Q: The target is a bacterial response regulator: MKALRVLVIEDDAVIGLLLGEMLVEMGHDMCAIAATETAAVIAAGRYDPDLMIVDARLGEGSGLSAVEEIRRTGPIPHLFVSGDASRVRALRPKAVVLQKPFREAELVRAIQRVLDAAVAA

The starting antibody Fv, numbered sequentially along each chain, is: VH: EVQLVESGGGLVKPGGSLRLSCAASGFTFSDHQMHWVRQTPEKRLEWVATISRAGLRTYFPDSVKGRFTISRDNAKNSLYLQMNSLRAEDTAVYYCAREYSSGKPGSEGGMDVWGQGTTVTVSS VL: DIVMTQTPLSLSVTPGQPASISCKSSQRVTFDDGNTALNWYLQKPGQSPQLLIYYASNRFSGVPDRFSGSGSGTDFTLKISRVEAEDVGVYYCMQDLQAPYTFGGGTKVEIK

Computed backbone of the complex, before any changes:
């Protein structure tokens, strides 16, 4: 599998670092972690990620709103992580969403689903 | 040798269109974001457009948004700028530029390779 | 938009003497990780711009060590410790933190 450049959008630094460790074990790289909508938009433009892993809830703002702003410049593969995946799916029916807590194997499958959907688009 | 070569500049009337090309060689073109930057007759540098490595995301200042389109063909190592509805203030030397990357994600920044430029003149 | 203001507009320097160029941004150009998205370019007469400094203080490969960049927040400086004839040209600062990416107005350096 080709190594992906991953932007993590997460306001909890401990969770962000844990995601980074999982990505490294999968052979991917975390190019940045962003804690706010504004930081996420800047990082997406500056670092050109292949994939975003997005906490649906941020301390300031919303992961859903961050994705919508970033996507105004063009498509970008992404998945959401949430403590309430059903709520995210209700708002975004086609989104790939992982319910927290999740295991590495679930993250691997979610990433594959996002990449497969991006090819079909 | 790393090289960028622009072409397609010329004289056009206001309201006209022009397509610029940039041929890249000596590096893995698809590993880099690419930019267009123009230099006005007053020697001011203005950023014009950026395109992501895969060509899926594009960025423009308000002054050209809706009139200019940036694209790339990674199989041909080529970058393009389509300029429509041209105005006198679009008169400039247009450079293509490569974004620096050390190869590590998150190391990007600066424009480390520039072409020689191609001149666009918009005049009645 | 982030406005980049350079001073002076021009500089006339005796060969071998130092030169200093100021660049001020209208707001901070720093990422959350503390890195500063501030670049310096030199355009020699008849040439395209060339990168000198990235991330405010990192000298680009092949750039002589007489060039140094410094500063943080909104105030940045490019120094040339001993100006040589080949350093003549126009110097530009640039922020690439966020679009629209913006350049300073330029500082022309000449030899007396």
């Amino acid at each position: 599998m080709k190594a992906l450049r991953v932007l993590v959008i997460e306001d909890d630094a401990v969770i962000g670092l844990l995601l980074g460790e999982m990505l490294v074990e999968m052979g991917h790289d975390m190019c940045a972690i962003a804690a706010t909508e504004t930081a996420a938009v800047i990082a997406a433009g500056r670092y050109d990620p292949d994939l975003m892993i997005v906490d649906a809830r941020l301390g300031e703002g919303s992961g859903l709103s961050a994705v919508e702003e970033i996507r105004r410049t063009g498509p970008i593969p992404h998945l959401f992580v949430s403590g309430d995946a059903s709520r995210v799916r209700a708002l975004r029916p086609k989104a790939v969403v992982l319910q927290k807590p999740f295991r590495e194997a679930e993250l691997v499958r979610a990433i594959q689903r996002v990449l497969d959907a991006a090819v079909a688009a | 040798e790393v090289q960028l070569v622009e072409s397609g500049g010329g004289l056009v009337k206001p309201g006209g269109s022009l397509r610029l090309s940039c041929a890249a060689s000596g590096f893995t073109f698809s590993d880099h974001q690419m930019h267009w930057v123009r230099q006005t007759p007053e020697k001011r540098l203005e950023w014009v457009a950026t395109i992501s490595r895969a060509g899926l995301r594009t960025y423009f200042p308000d002054s050209v948004k809706g009139r200019f389109t940036i694209s790339r063909d990674n199989a041909k190592n080529s970058l393009y700028l389509q300029m429509n509805s041209l105005r006198a203030e679009d008169t400039a030397v247009y450079y293509c530029a490569r974004e620096y990357s050390s190869g590590k994600p998150g190391s990007e920044g600066g424009m480390d390779v520039w072409g020689q430029g191609t001149t666009v003149t918009v005049s009645s | 938009d982030i406005v980049m203001t350079q001073t002076p507009l021009s500089l006339s320097v005796t060969p071998g003497q130092p030169a200093s160029i100021s660049c001020k941004s209208s707001q901070r150009v720093t990422f959350d990780d503390g890195n500063t998205a501030l670049n310096w370019y030199l355009q020699k007469p008849g040439q395209s711009p060339q990168l000198l400094i990235y991330y405010a203080s990192n000298r680009f490969s092949g750039v002589p060590d007489r060039f140094s960049g410094s500063g943080s927040g909104t105030d940045f400086t490019l120094k040339i410790s001993r100006v040589e004839a080949e350093d003549v040209g126009v110097y530009y600062c640039m922020q690439d933190l966020q679009a629209p990416y913006t350049f300073g107005g330029g500082t022309k350096v000449e030899i007396k």

A: All structures and binding outcomes here are computed, not measured.

Q: Is complex formation favoured or disfavoured by VH-VL mutant carrying VL Asp32 to Asn?

A: Neither; predicted formation is about the same. Both side chains only graze target Ala39, so the charge at this CDR-L1 position seems to matter little. Asp stays.

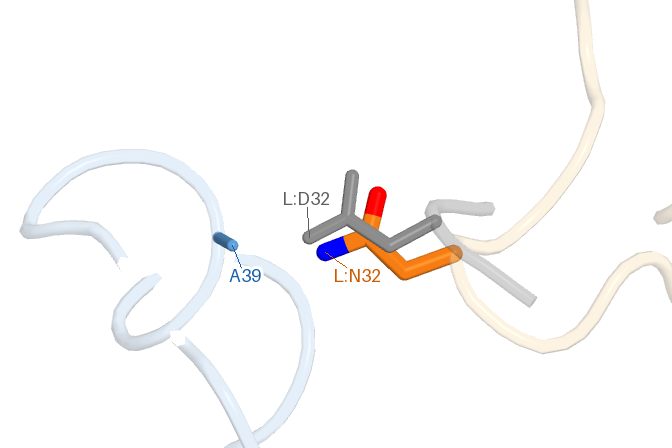
VL Asp32 to Asn beside target Ala39, with the old side chain gray, the new one orange and target residues blue. These views use one predicted model apiece and draw its polar contacts as dashes; only those that persist from model to model count as bonds in the text.

Q: What's the binding outcome of VH Leu56 to Ile?

A: A predicted reduction. Both residues rest against target Pro75 from CDR-H2, so the contacts don't explain it. Branching nearer the backbone may suit this loop less well.

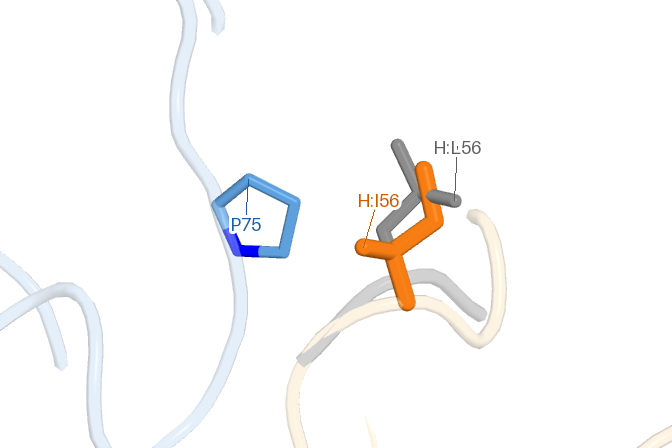
VH Leu56 to Ile beside target Pro75.

Q: Is binding gained or reduced with VH Ser52 to Arg?

A: Reduced, in the model. Ser only brushes target Asp48, whereas Arg lies against it and hydrogen-bonds to the target's Gly45 backbone. However, VH Gln33 loses its contact with Asp48, and VH Arg57 its hydrogen bonds to the backbone of target Pro49 and Pro75. The bulky newcomer probably unsettles its neighbours.

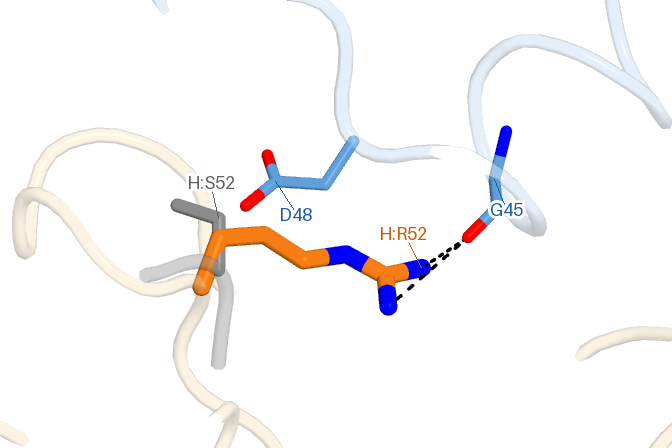
VH Ser52 to Arg with target Gly45 and Asp48.

Q: Does VH Ala54 to Asp make a stronger binder, a weaker binder, or no change?

A: A stronger predicted binder, and this mutant becomes the running best. Neither residue keeps steady contact with the target, and VH Arg57 loses its hydrogen bond to target Pro49, so the contacts leave the gain unexplained.

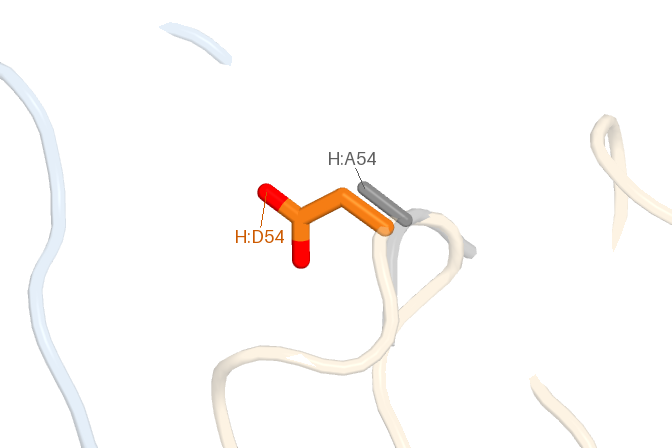
VH Ala54 to Asp, with no target residue near enough to draw.

Q: Is complex formation favoured or disfavoured by VH Arg53 to Asn?

A: Strongly disfavoured, the prediction says. This CDR-H2 Arg forms salt bridges with target Asp48 and Asp50 and shares backbone hydrogen bonds with Asp48, despite the like charge of target Arg5 nearby. The mutant cannot be placed reliably, but a short, neutral Asn presumably cannot engage both carboxylates.

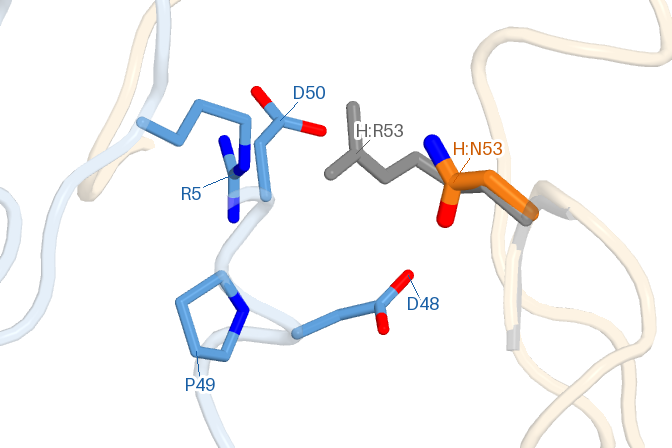
VH Arg53 to Asn, laid onto the earlier pose, with target Arg5, Asp48 and Asp50.

Q: What's the binding outcome of VL Tyr55 to Val?

A: No meaningful predicted shift, so Tyr stays. Its hydrogen bond from CDR-L2 to target Arg46 disappears, Val finds no lasting contact, and VH Arg53 no longer leans on target Arg5. Those interactions appear dispensable here.

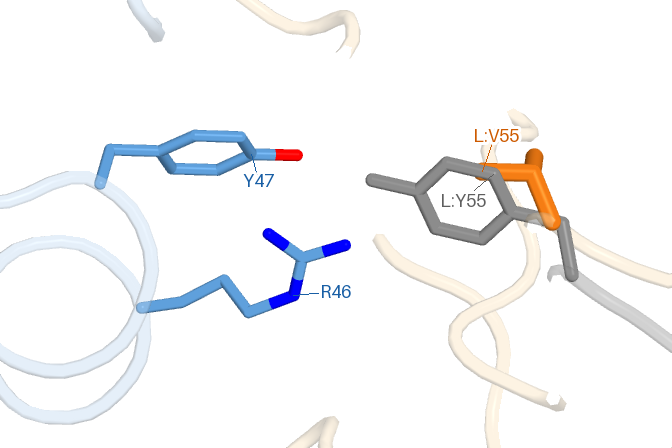
VL Tyr55 to Val with target Arg46 and Tyr47.

Q: Is binding gained or reduced with VL Tyr101 to Asp?

A: Predicted binding is reduced. This CDR-L3 Tyr lightly touches target Gly45 and Arg46, while Asp holds no steady contact, even with the oppositely charged Arg. The ring may help support the surrounding loops.

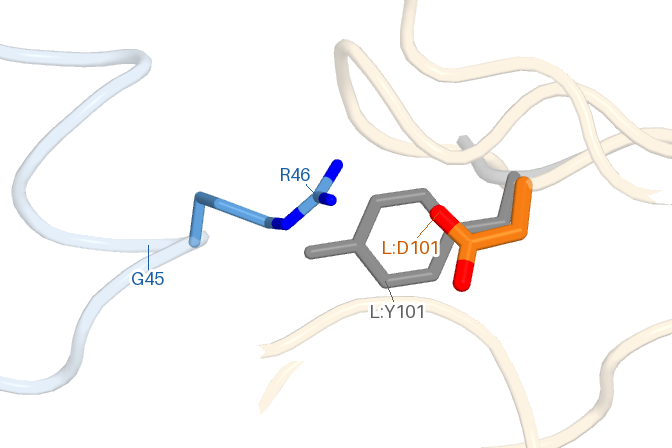
VL Tyr101 to Asp with target Gly45 and Arg46.

Q: Where does VH Arg57 to Leu belong: stronger binder, weaker binder, or no change?

A: A far weaker binder, as modelled. Arg forms a salt bridge with target Asp48, lies along Thr73, Gly74 and Ile76, and hydrogen-bonds to the Pro75 backbone. No trustworthy pose emerges for the mutant. Leu can supply neither the charge nor the side-chain hydrogen bond, which likely contributes.

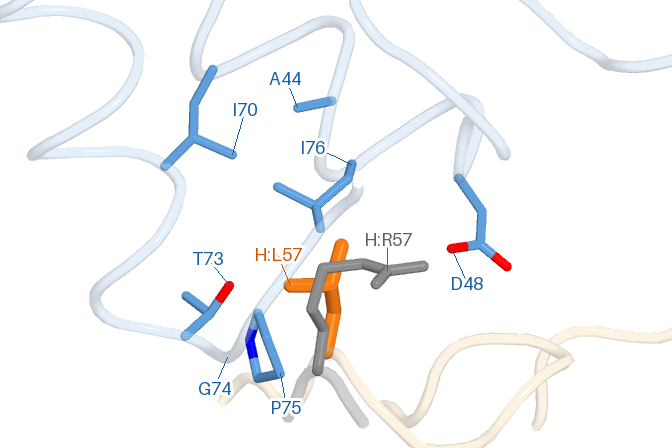
VH Arg57 to Leu, laid onto the earlier pose, with target Asp48 and Thr73 through Ile76.

Q: Is complex formation favoured or disfavoured by VH Leu56 to Ala?

A: Neither, by prediction, and Leu stays. Ala still sits against target Pro75, so a large side chain seems unnecessary. That suggests Ile suffers from its shape rather than from too little nonpolar surface.

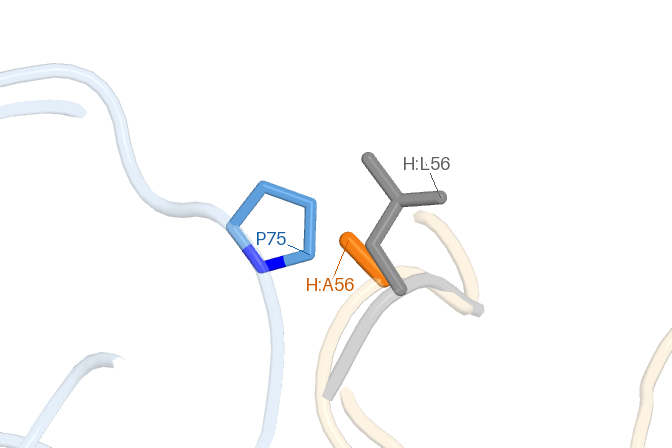
VH Leu56 to Ala beside target Pro75.

Q: What's the binding outcome of VH Arg57 to Lys?

A: A large predicted reduction. Lys keeps the salt bridge to target Asp48 and the contacts with Gly74 and Ile76, but loses Thr73 and the hydrogen bond to Pro75. Elsewhere, VH Arg53 stops packing against Asp48, and target Arg46 trades its hydrogen bond with VL Tyr55 for a salt bridge with VH Glu99. Charge alone seems insufficient; Arg's flat guanidinium, with its several donors, probably matters.

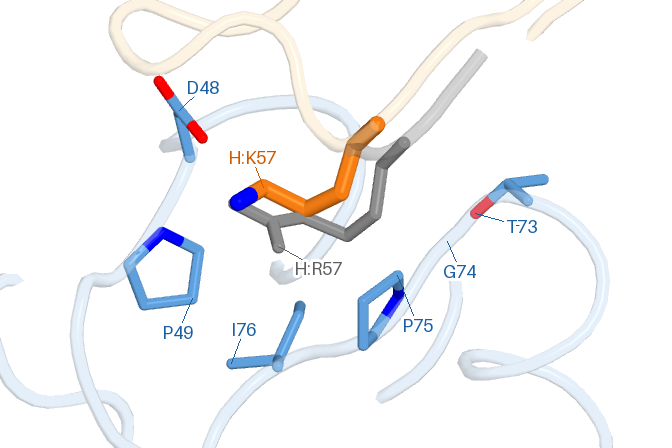
VH Arg57 to Lys with target Asp48, Pro49 and Thr73 through Ile76.

Q: Is binding gained or reduced with VL Gln98 to Met?

A: Neither; computed binding is essentially unchanged, and Gln stays. Both residues meet target Ile42 from CDR-L3, and the more hydrophobic one brings no evident advantage.

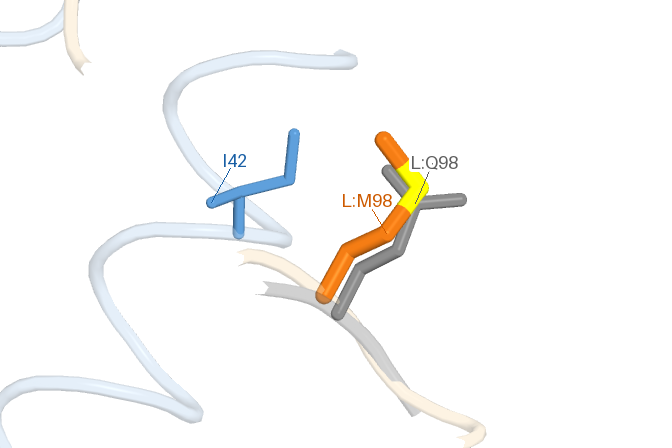
VL Gln98 to Met beside target Ile42.

Q: Sort VL Asp96 to Trp: stronger binder, weaker binder, or no change?

A: Stronger binder, in the prediction, making this mutant the running best. Asp in CDR-L3 has a salt bridge and a backbone hydrogen bond to target Arg46, which Trp merely skims. VL Asp33 picks up a salt bridge to Arg46, perhaps compensating. Meanwhile, VH Glu108 loses its backbone hydrogen bond to Arg46, and VL Phe31 and Gln98 lose their packing against target Tyr47 and Ile42, respectively. These contacts don't readily account for the improvement.

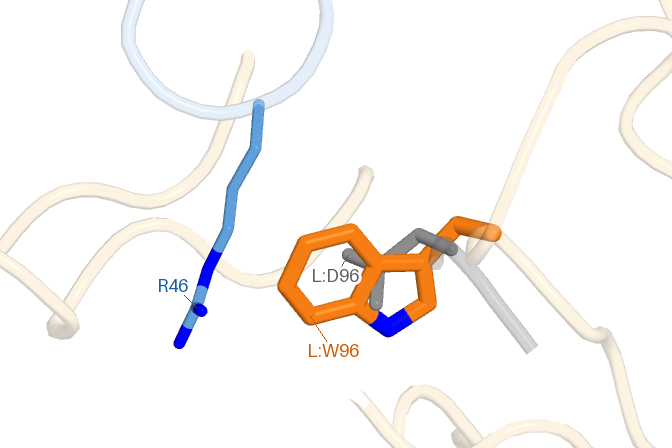
VL Asp96 to Trp beside target Arg46.

Q: Is complex formation favoured or disfavoured by VL Ala37 to Phe?

A: Favoured, in the model, and the replacement joins the running best. Ala makes no steady contact from CDR-L1, whereas Phe reaches target Arg46 and Tyr47. An aromatic face suits both a guanidinium and another ring, which plausibly explains the gain. VH Glu99 also forms a salt bridge with Arg46, and VL Phe31 exchanges Arg46 for target Ala39 and Ala43. VH Gln33 loses a hydrogen bond to the target's Gly45 backbone, and VH Arg53 its packing against target Asp48.

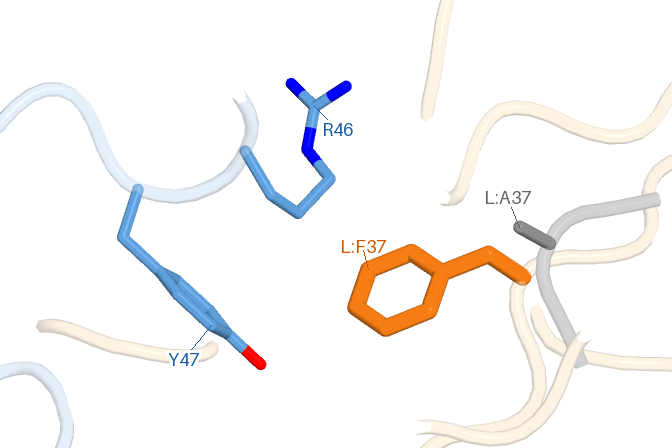
VL Ala37 to Phe with target Arg46 and Tyr47.

Q: What's the binding outcome of VL Gln98 to Lys?

A: No meaningful shift is predicted, so Gln stays. Lys rests on target Ile42 as Gln and Met do, suggesting that the aliphatic stem they share is enough.

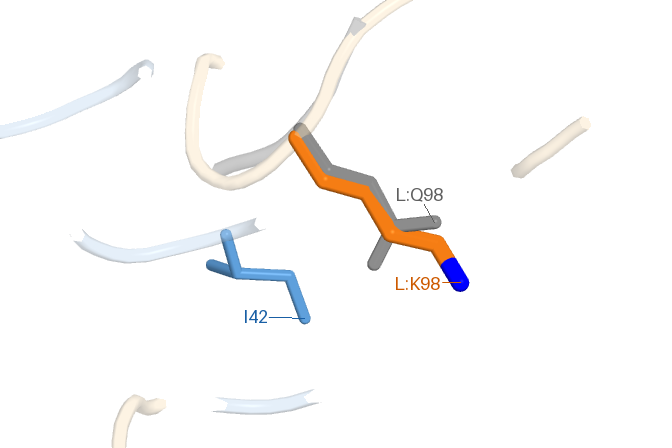
VL Gln98 to Lys beside target Ile42.

Q: Is binding gained or reduced with VH Arg57 to Tyr?

A: Greatly reduced, as computed, and the mutant's placement is uncertain. A neutral, rigid ring probably cannot reproduce the way Arg links target Asp48 to the Pro75 backbone.

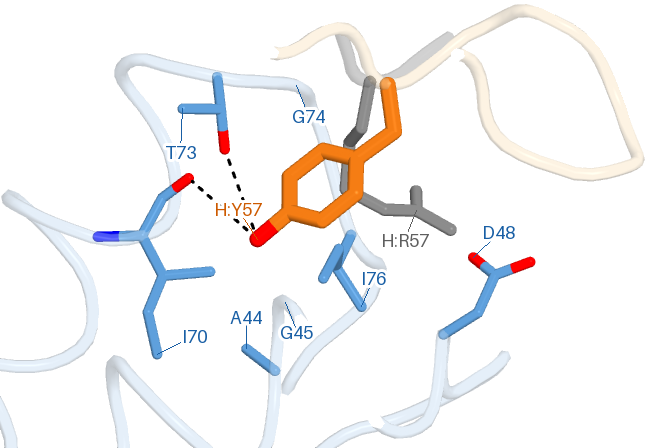
VH Arg57 to Tyr, with target Asp48, Thr73, Gly74 and Ile76.

Q: Does VH Pro105 to Leu count as a stronger binder, a weaker binder, or no change?

A: No change in predicted binding, and Pro stays. This CDR-H3 Pro lies against target Asp29 and Cys31, while Leu meets target Arg5 instead, apparently an even trade.

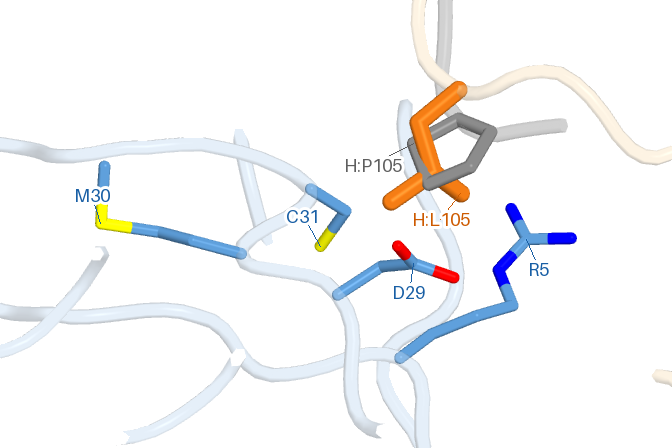
VH Pro105 to Leu with target Arg5, Asp29, Met30 and Cys31.

Q: Which design is best overall?

A: The one carrying VH Ala54 to Asp, VL Asp96 to Trp and VL Ala37 to Phe. It is predicted to bind far better than the start, with a confidently modelled interface. Its sequence is: VH: EVQLVESGGGLVKPGGSLRLSCAASGFTFSDHQMHWVRQTPEKRLEWVATISRDGLRTYFPDSVKGRFTISRDNAKNSLYLQMNSLRAEDTAVYYCAREYSSGKPGSEGGMDVWGQGTTVTVSS VL: DIVMTQTPLSLSVTPGQPASISCKSSQRVTFDDGNTFLNWYLQKPGQSPQLLIYYASNRFSGVPDRFSGSGSGTDFTLKISRVEAEDVGVYYCMQWLQAPYTFGGGTKVEIK

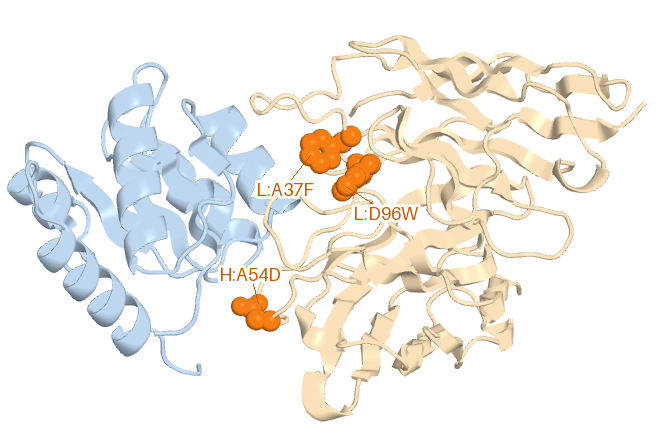
The final complex, with the target pale blue, the binder pale orange and the replaced side chains as orange spheres.

Q: What does this target want from a binder?

A: Above all, the predictions favour Arg at VH positions 53 and 57. The first pairs with target Asp48 and Asp50, and the second ties Asp48 to the target loop from Thr73 to Ile76. Every replacement tried at either position costs heavily, even Lys at 57.

Around the target's helical Arg46 and Tyr47, they favour aromatic side chains with an acidic partner nearby. In the final model, VL Phe37 lies against both residues, VL Trp96 packs against Arg46 and hydrogen-bonds to it through its backbone, VL Tyr101 also hydrogen-bonds to it, and VH Glu99 supplies the salt bridge. Asp is preferred to Ala at VH 54, for unclear reasons.

VL 32, 55 and 98 and VH 105 tolerate the replacements tried, and VH 56 accepts Ala. The predictions argue against Ile at VH 56, a bulky Arg at VH 52, and giving up the ring at VL 101 for Asp.